Engineer: What stands out about this site is an acidic residue, an aspartate, on a helix otherwise rich in lysines. What are we working with?

Analyst: The target is a bacterial plasmid stabilization system protein, and the binder is a nanobody. Every structure and every outcome we discuss is calculated; none of it is measured. Residues are numbered sequentially along each chain.

Target sequence: MKWEIIYHKDVDDDLKSVGPSAAKRIIHTINKKLTCEPEKFGVPLSHNLKDFQKLRIGDFRLVYQVFQKKVIVFVLAVGPRRDKEIYRSASDRL
Starting nanobody: QVQLVESGGGLVQPGRSLRLSCAASGYTVSKSSSAWYRQAPGKQRELVASIYAVGVTEYADSVKGRFTISRDNGKNTVYLQMNSLKPEDTAVYYCNVGGGAYWGQGTQVTVSS

Modelled complex:
Amino acid sequence: MKWEIIYHKDVDDDLKSVGPSAAKRIIHTINKKLTCEPEKFGVPLSHNLKDFQKLRIGDFRLVYQVFQKKVIVFVLAVGPRRDKEIYRSASDRL
Amino acid sequence: QVQLVESGGGLVQPGRSLRLSCAASGYTVSKSSSAWYRQAPGKQRELVASIYAVGVTEYADSVKGRFTISRDNGKNTVYLQMNSLKPEDTAVYYCNVGGGAYWGQGTQVTVSS
Repeated sequence: MKWEIIYHKDVDDDLKSVGPSAAKRIIHTINKKLTCEPEKFGVPLSHNLKDFQKLRIGDFRLVYQVFQKKVIVFVLAVGPRRDKEIYRSASDRL
Repeated sequence: QVQLVESGGGLVQPGRSLRLSCAASGYTVSKSSSAWYRQAPGKQRELVASIYAVGVTEYADSVKGRFTISRDNGKNTVYLQMNSLKPEDTAVYYCNVGGGAYWGQGTQVTVSS
């Protein structure tokens, strides 16, 4: 079963900010890993992001939610792994 | 008000080509991701191809090497070039722009001998 990937409207700007080379690697990883077993690779988040998971992709981090019944992965935010701003950005998108 | 006008569908024989167009007004297509989806009768809709605002493209495995998504920012239009069409490609094709926000009405593609 293949999972549908849906992106928050602000993720396109996240991908622009990381540049086309990094964006290509991030998109490839999303489609390779999260379309098959999306809960296998992520680590659960807490507090206001308790329904979301994080996934490391090189120097970047992805924040996403899995909807099992709908077979959907919702990507909320992408950003540098070392920058806590990704969690602030993700929280602002809720 | 955002409007999407899809065109280019039709009835073709296997192995032939079609080019779908999705002309947008009221929204600049290059500002976000655009995609083509398809839905055959009795089946779930599926993503066929995406083009991200950053310019990266992605394709469903079933169409890789045969289909190409592109956009012409000057015409504010998203395209799907469909080569080597198969009966399994028969579906209503929908364009989607604005990162999922705006959907076209669909255009029928039928591939049959």

Engineer: Where does the starting design touch that aspartate?

Analyst: It's Asp12 of the target, and the binder's Ser33 (CDR1) and Ala53 (CDR2) both hydrogen-bond to it through their backbones. Elsewhere in CDR2, the binder's Tyr52 reaches the target's Tyr7 and Ile27, Val54 rests on Lys16, Pro20 and Ala23, and Val56 on Ala23, Lys24 and Ile27. From the framework, the binder's Arg45 forms a salt bridge with the target's Glu4. This design is the first incumbent.

Engineer: The first step is K31Y, in CDR1. The binder's Lys31 sits at the edge, only grazing the target's Asp12 and Lys16. Is binding better after K31Y, or not?

Analyst: Not. It's predicted to be worse, so the incumbent stays. The model finds no reliable placement for Tyr31. One plausible reason is that a positive charge near the target's Asp12 is lost.

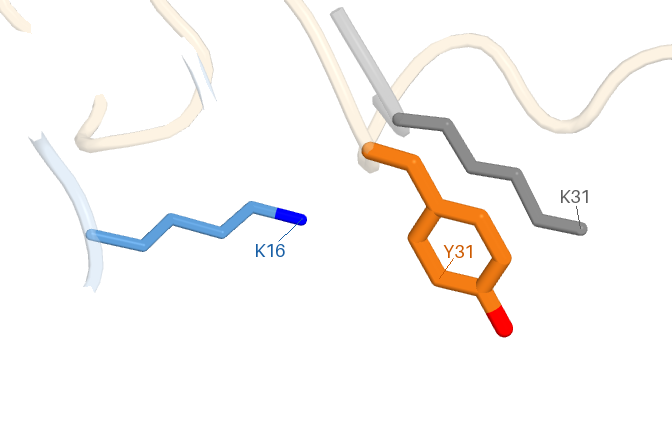
Close-up of K31Y with the target's Lys16; the old side chain is gray, the new one orange and the target's residues blue. The close-ups each come from a single predicted structure, whose polar contacts are dashed; the description keeps to bonds found in a majority of the models.

Engineer: Next is Y52F, in the middle of CDR2. The binder's Tyr52 hydrogen-bonds to the target's Tyr7 and lies against Tyr7 and Ile27. I would like to ask, if you don't mind, whether Y52F is bad news for the binding of the binder.

Analyst: No, it's good news: predicted binding improves, and Phe52 is carried forward in the new incumbent. The hydrogen bond goes, but the ring now rests on the target's Leu15 as well as Tyr7 and Ile27. Probably a ring without a polar hydroxyl suits these largely greasy neighbors better.

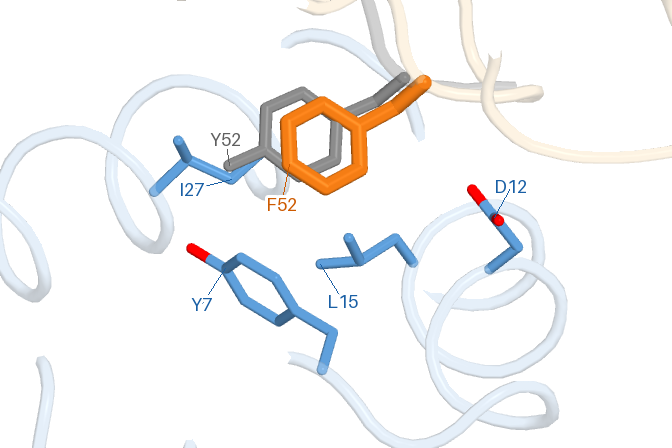
Close-up of Y52F with the target's Tyr7, Asp12, Leu15 and Ile27.

Engineer: The same position then takes F52V, which swaps the ring touching the target's Tyr7, Leu15 and Ile27 for a small branched side chain. If it isn't too much trouble, could you let me know whether F52V is likely to hurt the interaction with the target?

Analyst: Yes, it likely hurts it, and badly: the prediction is far worse, and Phe52 stays. Val52 has no dependable modelled position. It is still hydrophobic, so the likely loss is the aromatic ring and its breadth.

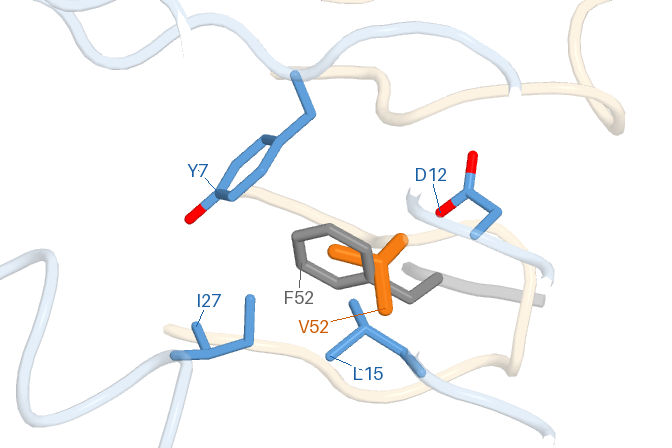
Close-up of F52V with the target's Tyr7, Asp12, Leu15 and Ile27.

Engineer: Back in CDR1, the step is S32D. The binder's Ser32 is small and makes only slight contact with the target's Asp12. Is binding better after S32D, or not?

Analyst: Not. Predicted binding is worse, and the incumbent keeps Ser32. The new Asp32 sits close to the target's Asp12, and two negative charges side by side probably repel.

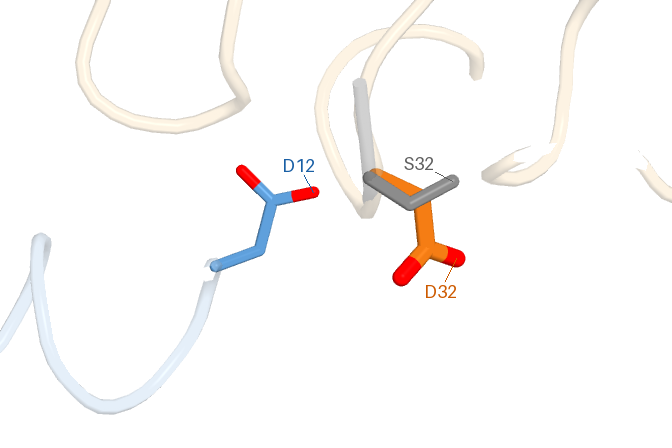
Close-up of S32D with the target's Asp12.

Engineer: The next substitution is E58F, at the far end of CDR2. The binder's Glu58 lies against the target's Ile27 and hydrogen-bonds to Asn31. I would like to ask whether E58F is bad news for binding.

Analyst: No, it's good news. Binding is predicted to be better, and Phe58 joins Phe52 in the incumbent. Phe58 covers the target's His28, Asn31 and Lys32. Around it, the binder's Tyr37 now meets the target's Glu4, Gln44 meets Lys2, and Asp61 forms a salt bridge with Lys32, while Val54 loses Leu15 and Val56 loses Ala23. The broad ring seems to make up for the lost hydrogen bond, though the shifts around it may contribute.

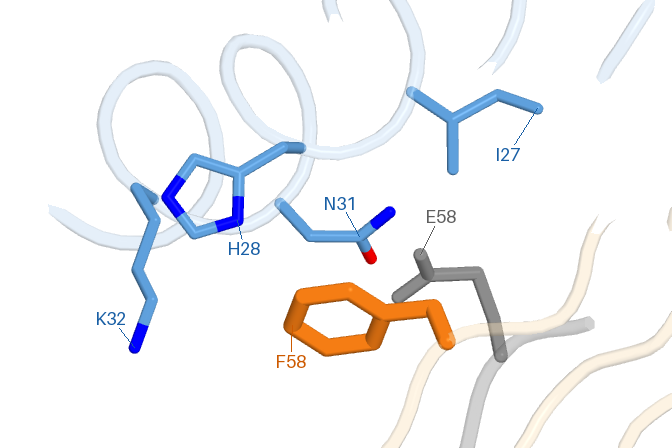
Close-up of E58F with the target's Ile27, His28, Asn31 and Lys32.

Engineer: Now S33T, in CDR1. The binder's Ser33 holds the target's Asp12 with its backbone, and threonine adds one methyl group. Could you let me know whether S33T is likely to hurt the interaction?

Analyst: Yes, it likely hurts it; the prediction is worse and Ser33 stays. Thr33 keeps the backbone hydrogen bond and even adds a second one to the target's Asp12. However, the binder's Tyr37, Gln44 and Phe58 lose their contacts with the target's Glu4, Lys2 and Lys32. The extra bulk may disturb the fit.

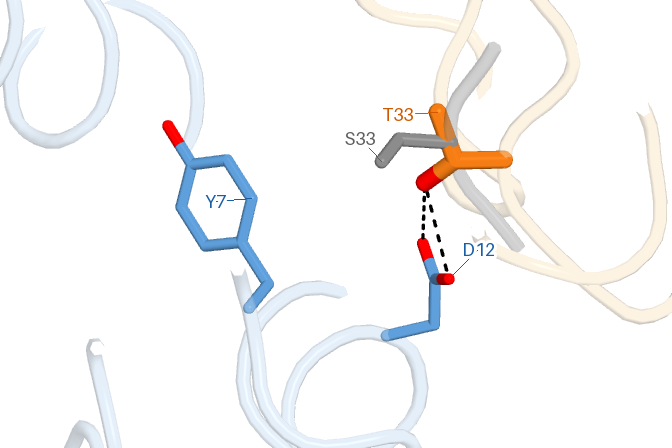
Close-up of S33T with the target's Tyr7 and Asp12.

Engineer: S33N tries a larger polar side chain at the same place, where the backbone bond to the target's Asp12 is the contact at stake. Is binding better after S33N, or not?

Analyst: Not. It's predicted to be worse, and the incumbent is unchanged. Asn33 keeps the backbone bond and gains contact with the target's Tyr7, so the contacts don't explain the drop. Size is again a possible cause.

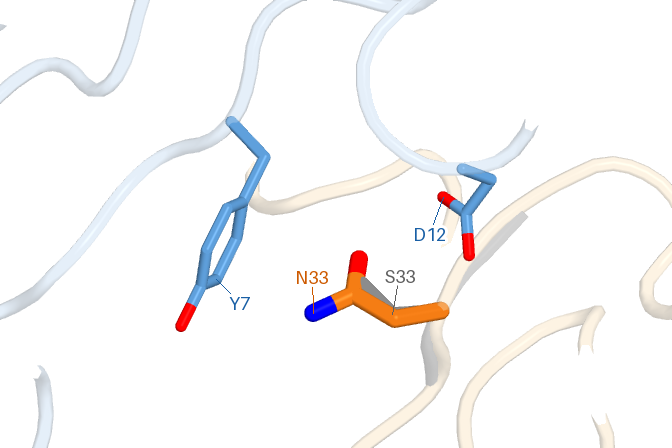
Close-up of S33N with the target's Tyr7 and Asp12.

Engineer: On to CDR3 with G99R. The binder's Gly99 has no side chain, and its backbone pairs with the backbone of the target's Tyr7. Is G99R bad news for the binding of the binder?

Analyst: Yes, it's very bad news: predicted binding is far worse, and Gly99 stays. The backbone pairing disappears, and Arg99 ends up against the target's Lys9. A bulky side chain, with the same charge as that lysine, is probably a poor fit here.

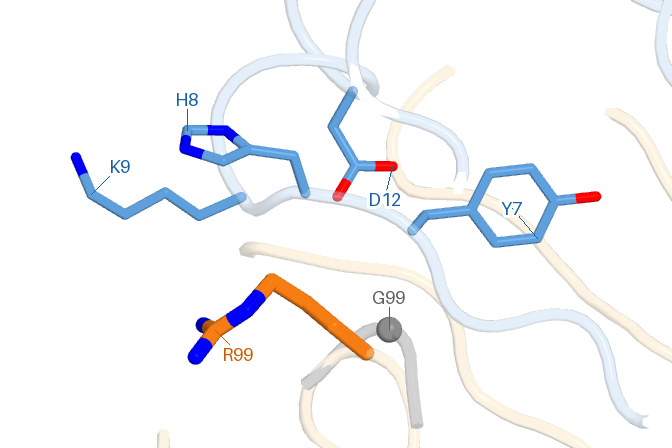
Close-up of G99R with the target's Tyr7, His8, Lys9 and Asp12.

Engineer: F52V comes round again, this time with Phe58 in place. The binder's Phe52 still touches the target's Tyr7, Leu15 and Ile27. Is the substitution likely to hurt the interaction now?

Analyst: Yes, it likely does, as strongly as before: far worse by prediction, with Phe52 retained. Val52 again lacks a trustworthy pose. Having Phe58 nearby doesn't appear to compensate for the missing ring.

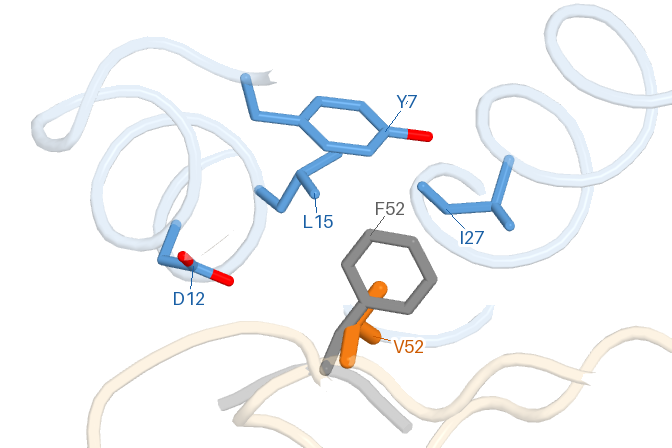
Close-up of F52V, in the design carrying Phe58, with the target's Tyr7, Asp12, Leu15 and Ile27.

Engineer: Perhaps valine is simply too small. F52I offers a larger aliphatic side chain against the same three target residues. Is binding better after F52I, or not?

Analyst: Not. The prediction is far worse, and the incumbent holds. Ile52 isn't placed with confidence either. More aliphatic bulk doesn't seem to replace an aromatic ring.

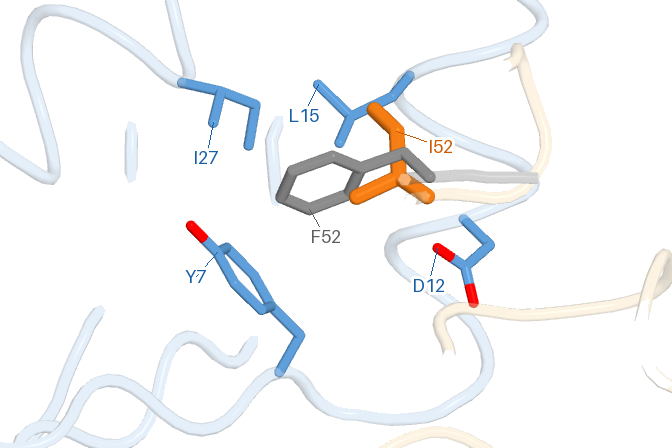
Close-up of F52I with the target's Tyr7, Asp12, Leu15 and Ile27.

Engineer: F52L is the remaining aliphatic idea, with its branch further from the backbone. The contacts at stake are still the target's Tyr7, Leu15 and Ile27. Is F52L bad news for binding?

Analyst: Yes, it's bad news, and again by a wide margin in the prediction, so Phe52 stays. The model is unsure where Leu52 goes. Leucine is about as hydrophobic as phenylalanine, which points to the flat ring as what matters.

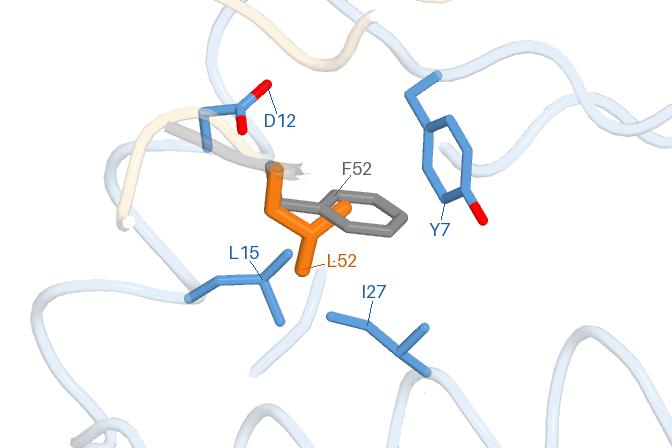
Close-up of F52L, laid onto the earlier design's pose, with the target's Tyr7, Asp12, Leu15 and Ile27.

Engineer: S33K puts a positive charge where the binder's Ser33 backbone meets the target's Asp12. On charge alone it sounds attractive. Is it likely to hurt the interaction with the target?

Analyst: Yes, it likely hurts it; predicted binding is worse and Ser33 remains. Lys33 keeps the backbone bond and touches the target's Tyr7, but forms no salt bridge with Asp12. The binder's Tyr37, Gln44 and Phe58 again lose their contacts with the target's Glu4, Lys2 and Lys32. As with threonine, a larger side chain may upset the fit.

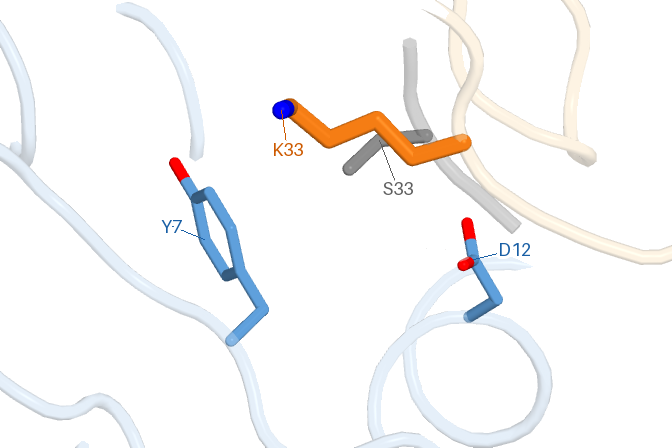
Close-up of S33K with the target's Tyr7 and Asp12.

Engineer: G99Y returns to CDR3, placing a large aromatic where the binder's Gly99 pairs with the backbone of the target's Tyr7. Is binding better after G99Y, or not?

Analyst: Not. It's predicted to be far worse, and Gly99 stays. Tyr99 touches the target's Tyr7, Lys9 and Asp12, and hydrogen-bonds to Asp12, yet the backbone pairing is gone. New contacts evidently don't rescue it, and bulk is the likely problem.

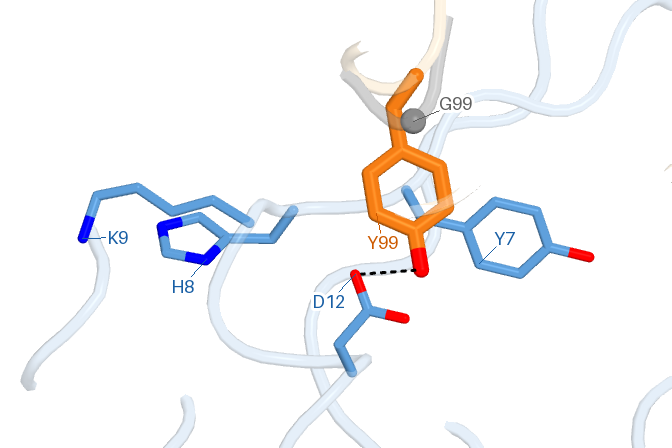
Close-up of G99Y with the target's Tyr7, His8, Lys9 and Asp12.

Engineer: G99T is a much smaller change at that glycine, with the same backbone pairing to the target's Tyr7 at risk. Is G99T bad news for the binding of the binder?

Analyst: No, neither good nor bad: predicted binding is about the same, so the incumbent keeps Gly99. Thr99 also loses the backbone pairing, but it touches the target's Tyr7 and hydrogen-bonds to Asp12. Tyr99 makes those contacts too, so threonine's smaller size is probably what makes it tolerable.

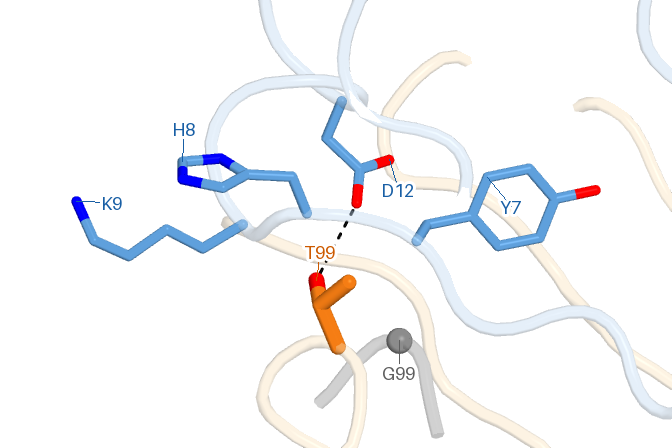
Close-up of G99T with the target's Tyr7, His8, Lys9 and Asp12.

Engineer: S33D puts an acid on the residue whose backbone holds the target's Asp12. Is S33D likely to hurt the interaction?

Analyst: Yes, it likely hurts it severely; the prediction is far worse and Ser33 stays. No convincing pose emerges for Asp33. Repulsion between it and the target's Asp12 is a reasonable explanation.

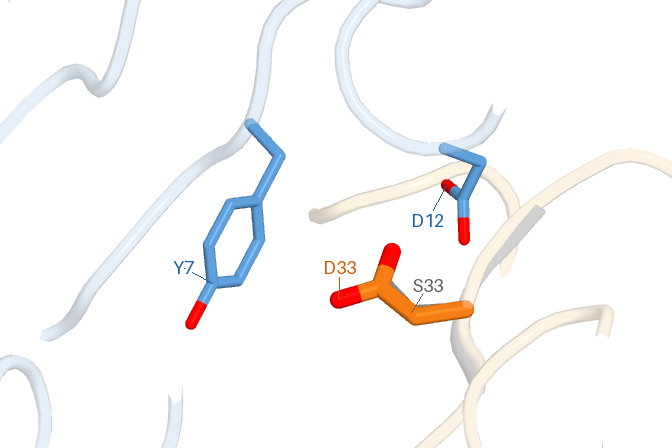
Close-up of S33D, laid onto the earlier design's pose, with the target's Tyr7 and Asp12.

Engineer: Next door, S32R replaces the small Ser32, which has only a marginal contact with the target's Asp12, with a long, positively charged side chain. Is binding better after S32R, or not?

Analyst: Better, yes, and by a large margin in the prediction. Arg32 joins Phe52 and Phe58 in the new incumbent. Its side chain hydrogen-bonds to the backbone of the target's Tyr7 and lies along Lys9. The likely gain is reach plus hydrogen bonding, enough to outweigh having a lysine nearby.

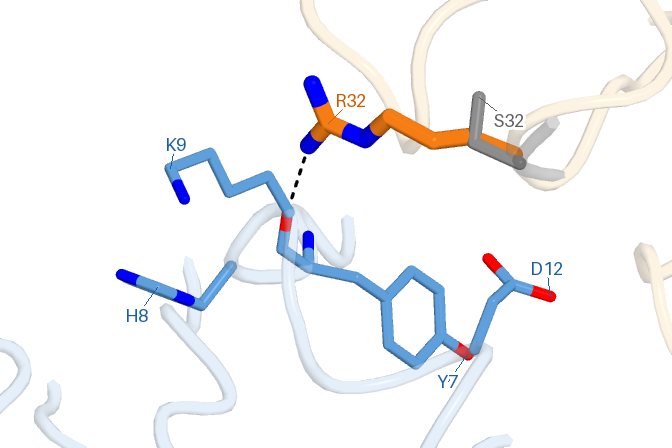
Close-up of S32R with the target's Tyr7, His8, Lys9 and Asp12.

Engineer: R32N then tests a shorter, neutral side chain in place of the arginine that holds the target's Tyr7 backbone and rests on Lys9. Is R32N bad news for binding?

Analyst: Yes, it's bad news: predicted binding is worse, and Arg32 stays. Asn32 keeps only a faint contact with the target's Asp12, and the binder's Phe58 loses Lys32. Asparagine is polar but probably too short to replace what arginine does.

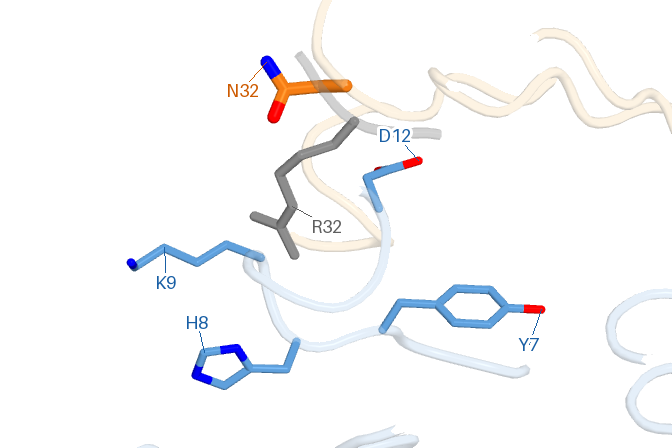
Close-up of R32N with the target's Tyr7, His8, Lys9 and Asp12.

Engineer: Which design stands at the end?

Analyst: The incumbent with S32R, Y52F and E58F, predicted to bind far better than the start.

Final nanobody: QVQLVESGGGLVQPGRSLRLSCAASGYTVSKRSSAWYRQAPGKQRELVASIFAVGVTFYADSVKGRFTISRDNGKNTVYLQMNSLKPEDTAVYYCNVGGGAYWGQGTQVTVSS

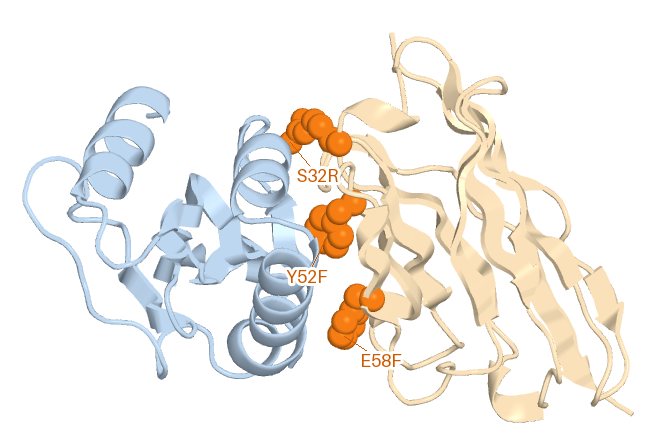
The whole final complex, with the target pale blue, the binder pale orange, and the side chains that differ from the start shown as orange spheres.

Engineer: So what does this target want from a binder?

Analyst: The predictions favor an aromatic ring at binder position 52, over the target's Tyr7, Leu15 and Ile27. Phenylalanine does better than tyrosine, and valine, isoleucine and leucine all fail badly. At 58 they favor phenylalanine over glutamate, against the target's His28, Asn31 and Lys32, though no other side chain is tried there.

At 32 they favor a long, positively charged arginine that reaches the target's Tyr7 backbone; serine, asparagine and aspartate all trail it. At 33 they favor keeping serine, whose backbone holds the target's Asp12. Threonine, asparagine and lysine are worse there even with that bond intact, and aspartate is worse still.

At 99 they favor something small: glycine and threonine come out level, while arginine and tyrosine cost a great deal. Lys31 is best left alone, on the evidence of one uncertain substitution. Above all, the predictions advise against adding acids beside the target's Asp12, and against assuming that an extra contact means better binding.